Student: The target is an acylphosphatase from Campylobacterota, possibly just one domain of the protein, and the binder is a 63-residue minibinder.

Target sequence: MEWYRFIIHGRVQGVFYRKFVSQALMRKQIKGYIQNLPDDTVEVVVEIFDDDFDSVMKILKEGSPLSSIDEITYEIIDDAQFNTDGFEIRY

Starting binder: PLPRFRALSPQEQRDVMRTVAALLRTNTPEEALAAAQDWAKDPERPAQTEAIIEILKERVRAQ

Backbone model:
């Protein structure tokens, strides 16, 4: 199980992206958070097994009905940047 | 009836209806309404959030 940090580029702020993505991830009982960044991107951090990577990526690409995805980058992060019992939207 | 929705442009109205439809694919009308009302508490909420609430209230009444 690893912590993955995704950065989502595109039309992803002001279009309910965080709301739709957080709902989908909460239904899968995935831990982590989602946050708008000042550079108009969205950050998603999740603790998942590698087997879950494709299903998470599918959720991130689907986004919300009004969102448009240009690029998703990711990295595995080693530090426990937070621990939570669920998924949360950070402001 | 529906003052927030009626004040929107035709494109914004289509966007609202697409968002409502997406919520209802995975939620009951009551769940979707509760979610949208919670979204309205968010200081970064999109301007269309109140129109979404209006539409969802009508769906709850219609069942």
């Amino acid at each position: 199980m690893e912590w993955y940090r995704f950065i989502i580029h595109g039309r992803v702020q002001g279009v309910f992206y965080r709301k739709f993505v957080s709902q989908a991830l909460m239904r899968k009982q995935i831990k982590g958070y989602i946050q708008n960044l000042p550079d108009d991107t969205v950050e998603v951090v999740v603790e998942i097994f590698d087997d879950d990577f494709d299903s998470v990526m599918k959720i991130l690409k689907e986004g919300s009905p009004l969102s448009s995805i240009d690029e998703i980058t990711y990295e595995i992060i080693d530090d426990a940047q937070f621990n939570t019992d669920g998924f949360e939207i950070r402001y | 009836p529906l003052p927030r929705f009626r004040a929107l442009s035709p494109q914004e109205q289509r966007d609202v209806m697409r968002t409502v439809a997406a919520l209802l694919r995975t939620n009951t009308p009551e769940e979707a309404l509760a979610a949208a009302q919670d979204w309205a508490k968010d200081p970064e909420r999109p301007a269309q959030t109140e129109a979404i609430i209006e539409i969802l209230k009508e769906r709850v009444r219609a069942q």

What is the site like?

Tutor: It has a hydrophobic patch formed by the target's F16, F20, P65 and L66, with basic R18, K19 and R27 and acidic E62 nearby. The structures and binding effects we discuss, however believable, are computed rather than measured.

Student: Each variant is compared with the parent sequence, the best design so far. Should E to R at position 44 bind worse?

Tutor: Yes, far worse, by prediction. The binder's E44, in a loop, forms a salt bridge with the target's R18 and a hydrogen bond to its N36. Arginine only grazes the target's Q13, and the binder's D42 loses its bridge to the target's K19. A positive charge probably suits this basic region poorly.

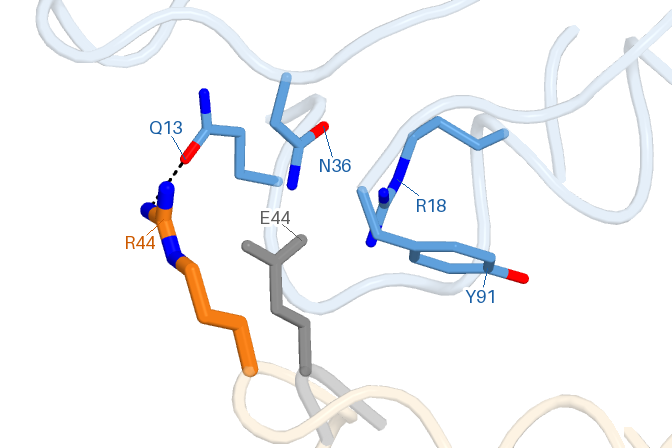
E to R at position 44 near the target's Q13, R18 and N36, with the old side chain gray, the new one orange and target residues blue. Here and below, any dashes link polar atoms that lie close in one sampled model; some don't hold up in repeat predictions, and the text doesn't count them.

Student: Would R to G at position 18 make the binder worse or better?

Tutor: Much worse, in the model. The binder's R18 reaches from helix 2 to hydrogen-bond with the backbone of the target's P65. Glycine has no side chain to do that, and may also loosen the helix.

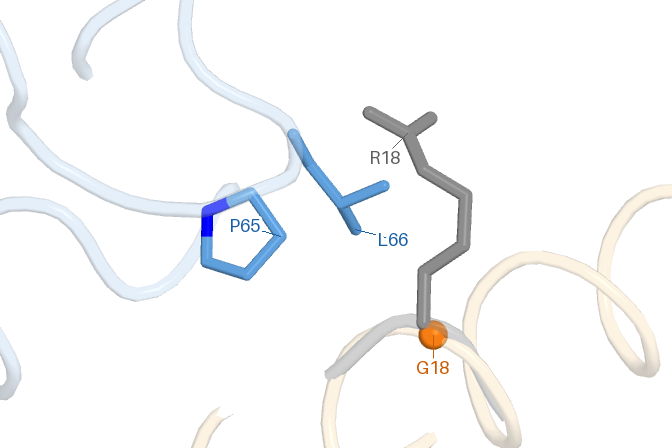
R to G at position 18, with the target's P65 and L66.

Student: Gain, loss or no change from A to E at position 22?

Tutor: A predicted loss. The binder's A22, on helix 2, rests against the target's F20 and P65. Glutamate keeps those contacts but brings its charge near the target's E62, so repulsion is a likely cause.

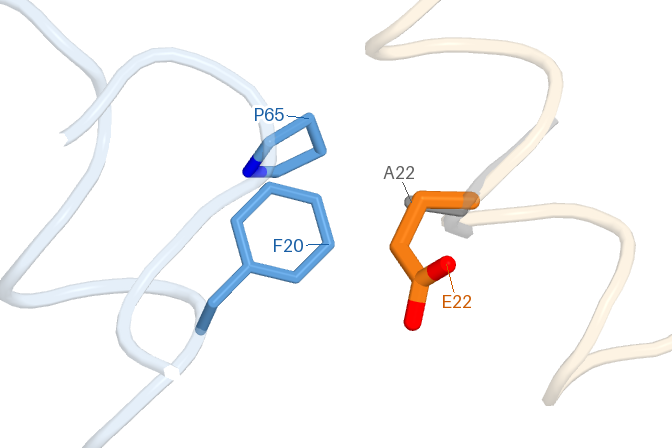
A to E at position 22, with the target's F20 and P65.

Student: How would the binder fare with L to F at position 23?

Tutor: It is predicted to fall below the parent sequence. Either side chain on helix 2 lies against the target's F20, so the contacts leave the loss unexplained.

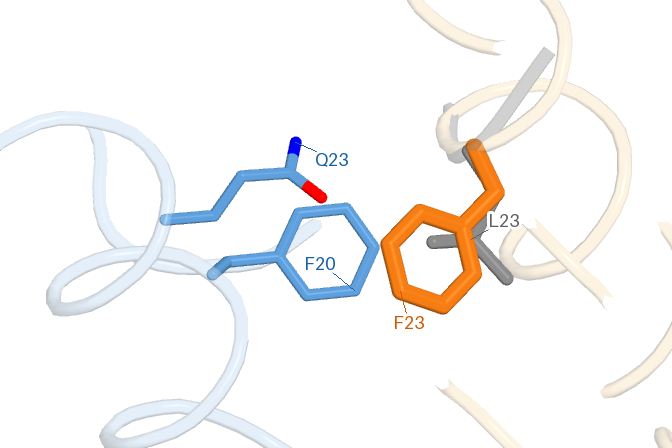
L to F at position 23, with the target's F20 and Q23.

Student: In deciding what to keep, should we expect A to G at position 22 to bind worse?

Tutor: No, it is predicted to bind better, and becomes the parent sequence. Glycine makes less contact with the target's F20 and P65 than alanine, but the binder's R18 now leans on the target's L66. Removing the methyl group may let the helix settle more comfortably.

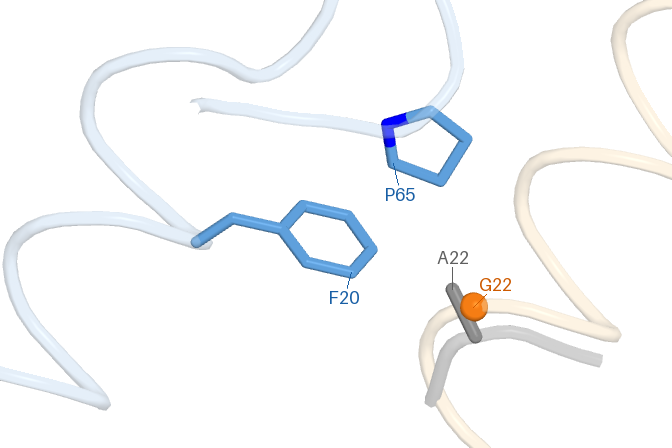
A to G at position 22, with the target's F20 and P65.

Student: Suppose we take T to V at position 19. Worse or better?

Tutor: Better, as computed, so it is carried forward with G22. Threonine on helix 2 contacts the target's F16 and F20, and valine also reaches its L66. Exchanging a hydroxyl for a methyl keeps roughly the same shape and probably suits these nonpolar neighbours.

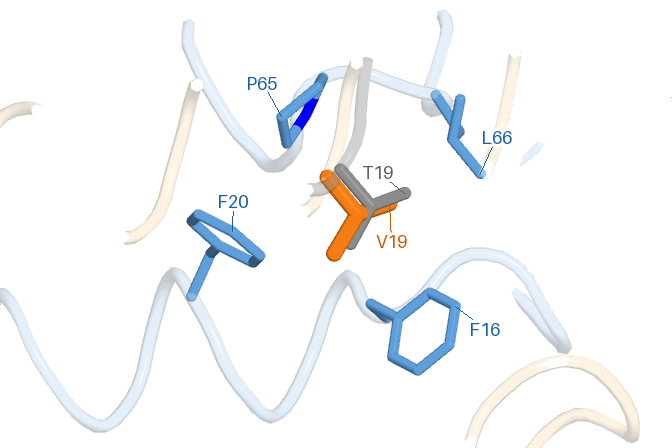
T to V at position 19, with the target's F16, F20 and L66.

Student: And V to L at position 19: gain, loss or no change?

Tutor: A modelled loss. Leucine keeps valine's contacts and adds the target's P65, but the binder's D42 and E44 lose their salt bridges to the target's R18. The longer side chain may nudge the binder out of place.

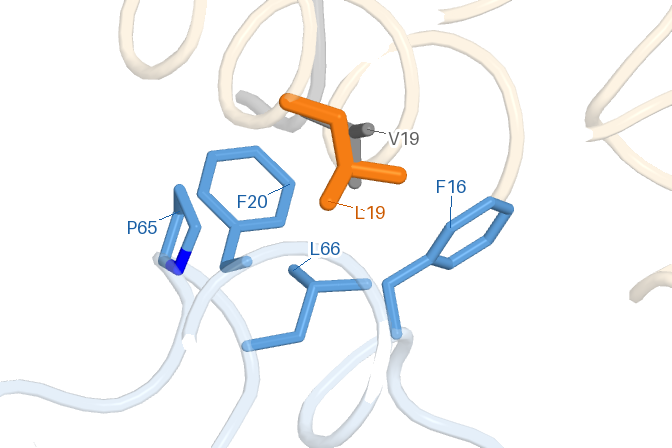
V to L at position 19, with the target's F16, F20, P65 and L66.

Student: Were the binder to carry E to Y at position 44, how would it compare?

Tutor: It is expected to bind far worse. Tyrosine lies against the target's G14, giving up the links to its R18 and N36. Farther away, the binder's T26 loses its hydrogen bonds to the target's R27. The ring seems a poor substitute for the charge.

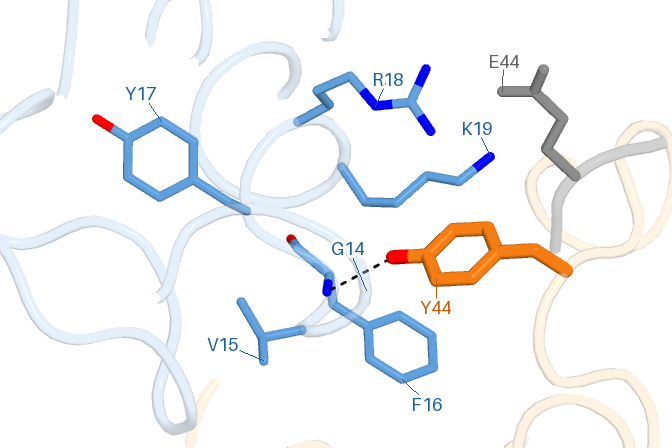
E to Y at position 44, with the old binder laid onto the new pose and the target's G14, F16 and R18.

Student: Should E to K at position 44 bind worse than the parent sequence?

Tutor: Yes, the predicted drop is large. Lysine finds no lasting partner where glutamate held the target's R18 and N36, and the binder's D42 also loses its bridge to that arginine. As before, reversing the charge probably hurts.

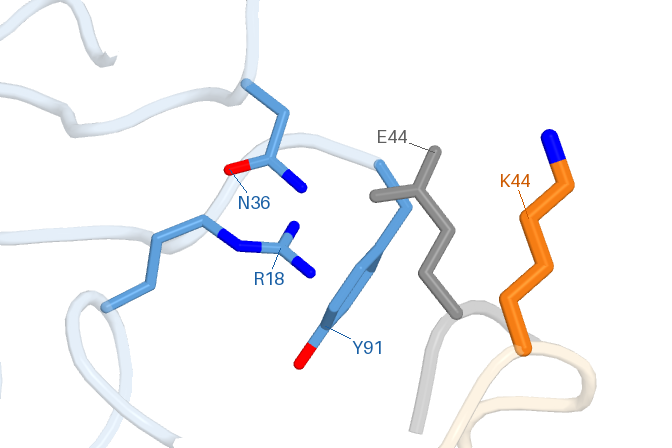
E to K at position 44, with the target's R18 and N36.

Student: With G22 and V19 in place, would L to F at position 23 hurt or help?

Tutor: It hurts here too, by prediction. The ring adds the target's Q23 to the contact with F20, but the binder's W39 loses touch with that F20. The extra bulk may crowd the patch.

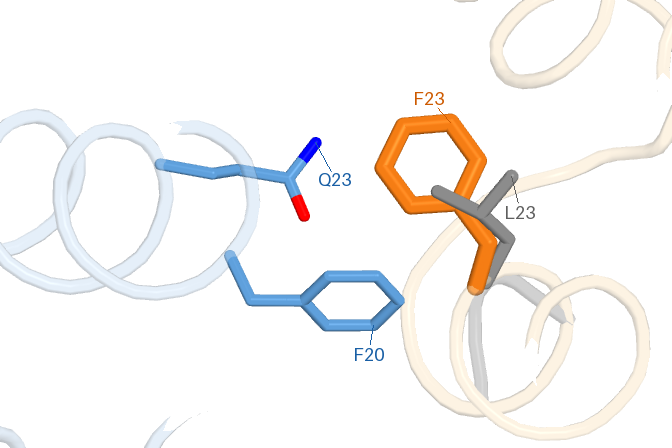
L to F at position 23 in the updated parent sequence, with the target's F20 and Q23.

Student: Gain, loss or no change from Q to R at position 11?

Tutor: Essentially no predicted change, so the parent sequence stays. The binder's Q11, on helix 2, has no stable target contact. Arginine comes near the target's own R11, and the binder's D42 loses its bridge to the target's R18, yet neither seems costly.

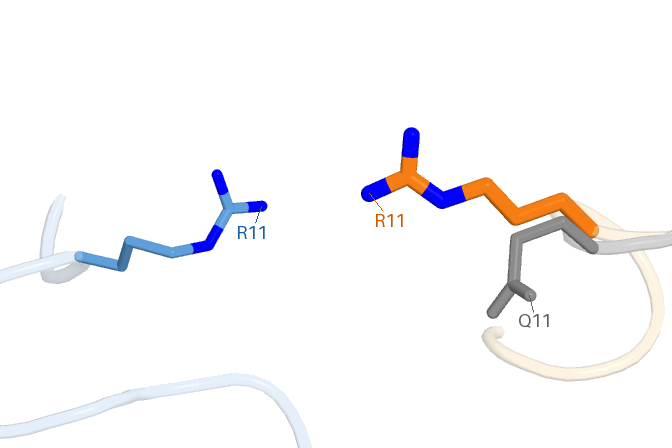
Q to R at position 11, with the target's R11.

Student: How would a variant with I to W at position 52 fare?

Tutor: Far worse, in the model. Both residues contact the target's F16 from helix 4, but with tryptophan the binder's D42, E44 and P46 lose contacts with the target's R18, N36 and G14, respectively. The large ring may displace that stretch of binder.

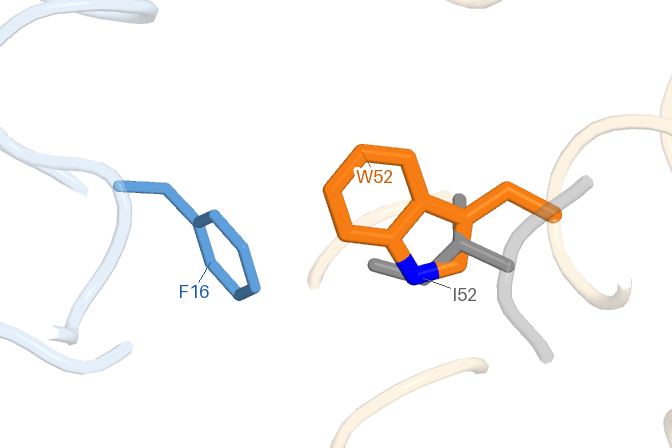
I to W at position 52, with the target's F16.

Student: Would you expect T to E at position 26 to bind worse?

Tutor: Yes, it is computed to be worse. The binder's T26, on helix 2, hydrogen-bonds to the target's R27 through both backbone and side chain. Glutamate keeps the backbone bond and forms a salt bridge with R27. That looks favorable, so the contacts do not explain the result.

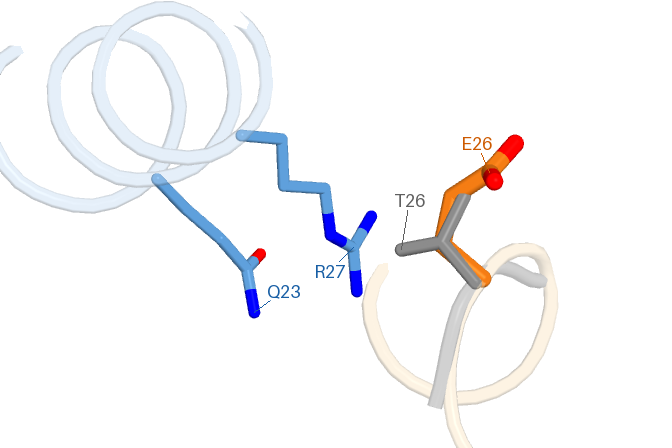
T to E at position 26, with the target's Q23 and R27.

Student: Hypothetically, is E to W at position 44 worse or better?

Tutor: Much worse, by prediction. Tryptophan rests on the target's G14 and F16 in place of the polar links to R18 and N36. Every replacement here removes the acid and fares badly, which suggests the negative charge matters.

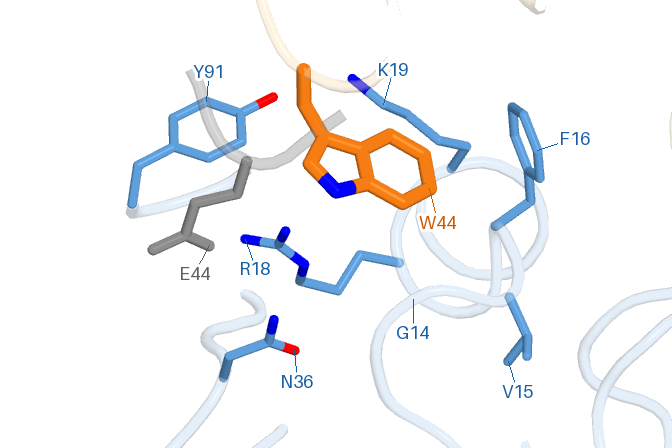
E to W at position 44, with the target's G14, F16, R18 and N36.

Student: Is T to S at position 49 a gain, a loss or neutral?

Tutor: A predicted gain, and this variant becomes the parent sequence. Both residues, on helix 4, only brush the target's F16. Elsewhere, the binder's R25 gains a salt bridge to the target's E62, and its W39 and D42 gain backbone hydrogen bonds to the target's K19, while D42 loses its salt bridges. The smaller side chain may let the interface resettle.

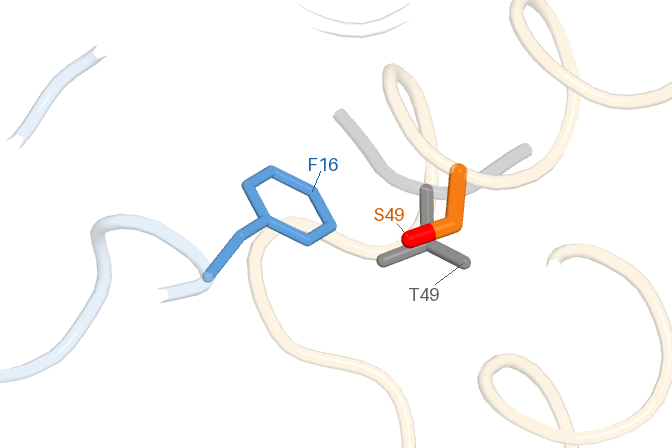
T to S at position 49, with the target's F16.

Student: Were the binder to carry L to D at position 23, how would it do?

Tutor: It is expected to bind far worse. Aspartate trades leucine's contact with the target's F20 for a salt bridge to its K19. The binder shifts, and its W39 also leaves the target's F20. A charge probably cannot replace nonpolar packing here.

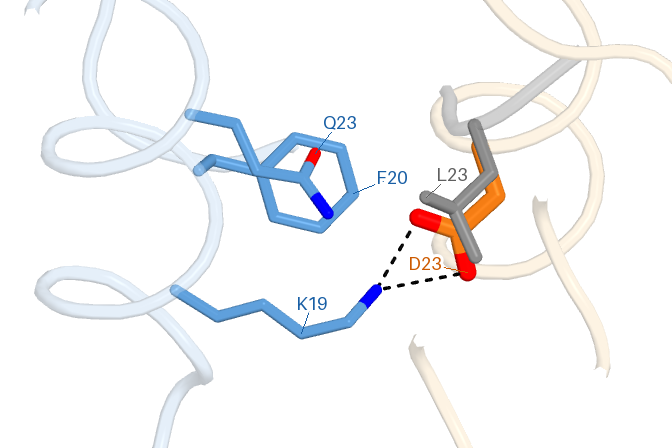
L to D at position 23, with the target's K19 and F20.

Student: Should P to D at position 43 bind worse?

Tutor: Yes, according to the prediction. The binder's P43 only skims the target's K19, and aspartate has no steady partner. Next door, the binder's E44 regains the target's R18 but loses the hold it has in this parent sequence on the target's K19 and the backbone of V15 and F16. Proline's rigidity may help position the loop.

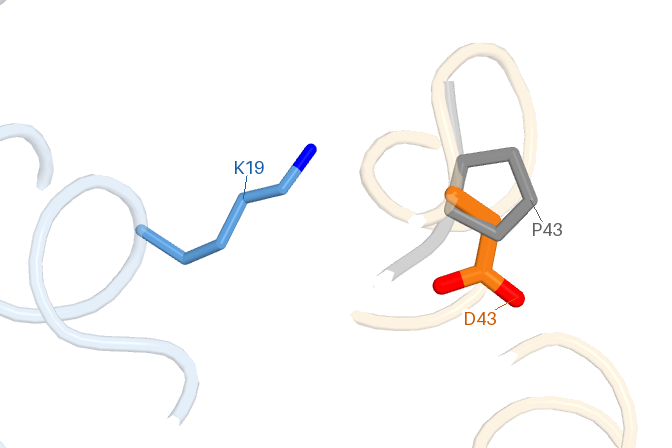
P to D at position 43, with the target's K19.

Student: Would L to V at position 23 make things worse or better?

Tutor: Neither, as modelled, so leucine stays. Valine still meets the target's F20, although the binder's W39 loses contact with the target's F16. A smaller aliphatic side chain seems to be tolerated.

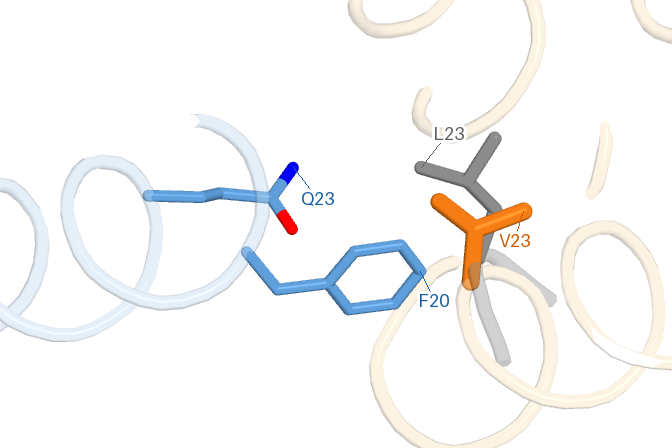
L to V at position 23, with the target's F20 and Q23.

Student: Which design comes out best overall?

Tutor: The one combining A to G at position 22, T to V at position 19 and T to S at position 49. It is predicted to bind far better than the start, and its interface is modelled with confidence.

Final binder: PLPRFRALSPQEQRDVMRVVAGLLRTNTPEEALAAAQDWAKDPERPAQSEAIIEILKERVRAQ

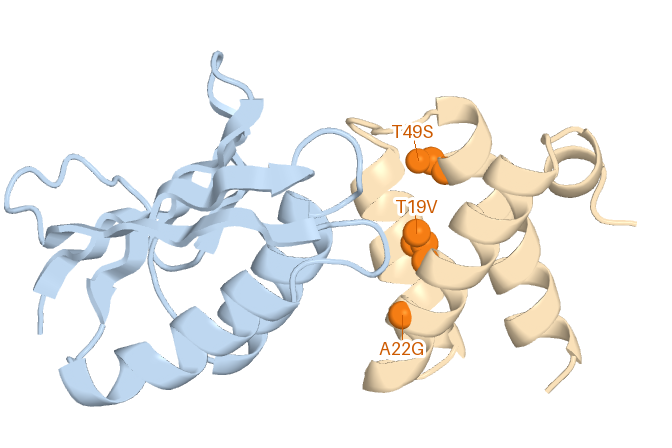
The final complex, with the target pale blue, the binder pale orange and side chains that differ from the start as orange spheres.

Student: So what does this target want from a binder?

Tutor: The predictions favor a closely fitted nonpolar surface over the target's F16, F20 and L66: valine at binder position 19, leucine or valine at 23 and isoleucine at 52, alongside W39. They favor small residues nearby, glycine at 22 and serine at 49.

Around that patch, they favor keeping the binder's R18 by the target's P65 and L66, its T26 by the target's R27, and its proline at 43. Glutamate at 44 looks especially important, ending up paired with the target's K19 and the backbone from G14 to F16.

They disfavor basic or aromatic residues at 44, extra bulk at 19, 23 or 52, glycine at 18, and acids at 22, 23, 26 or 43, even where a new salt bridge forms.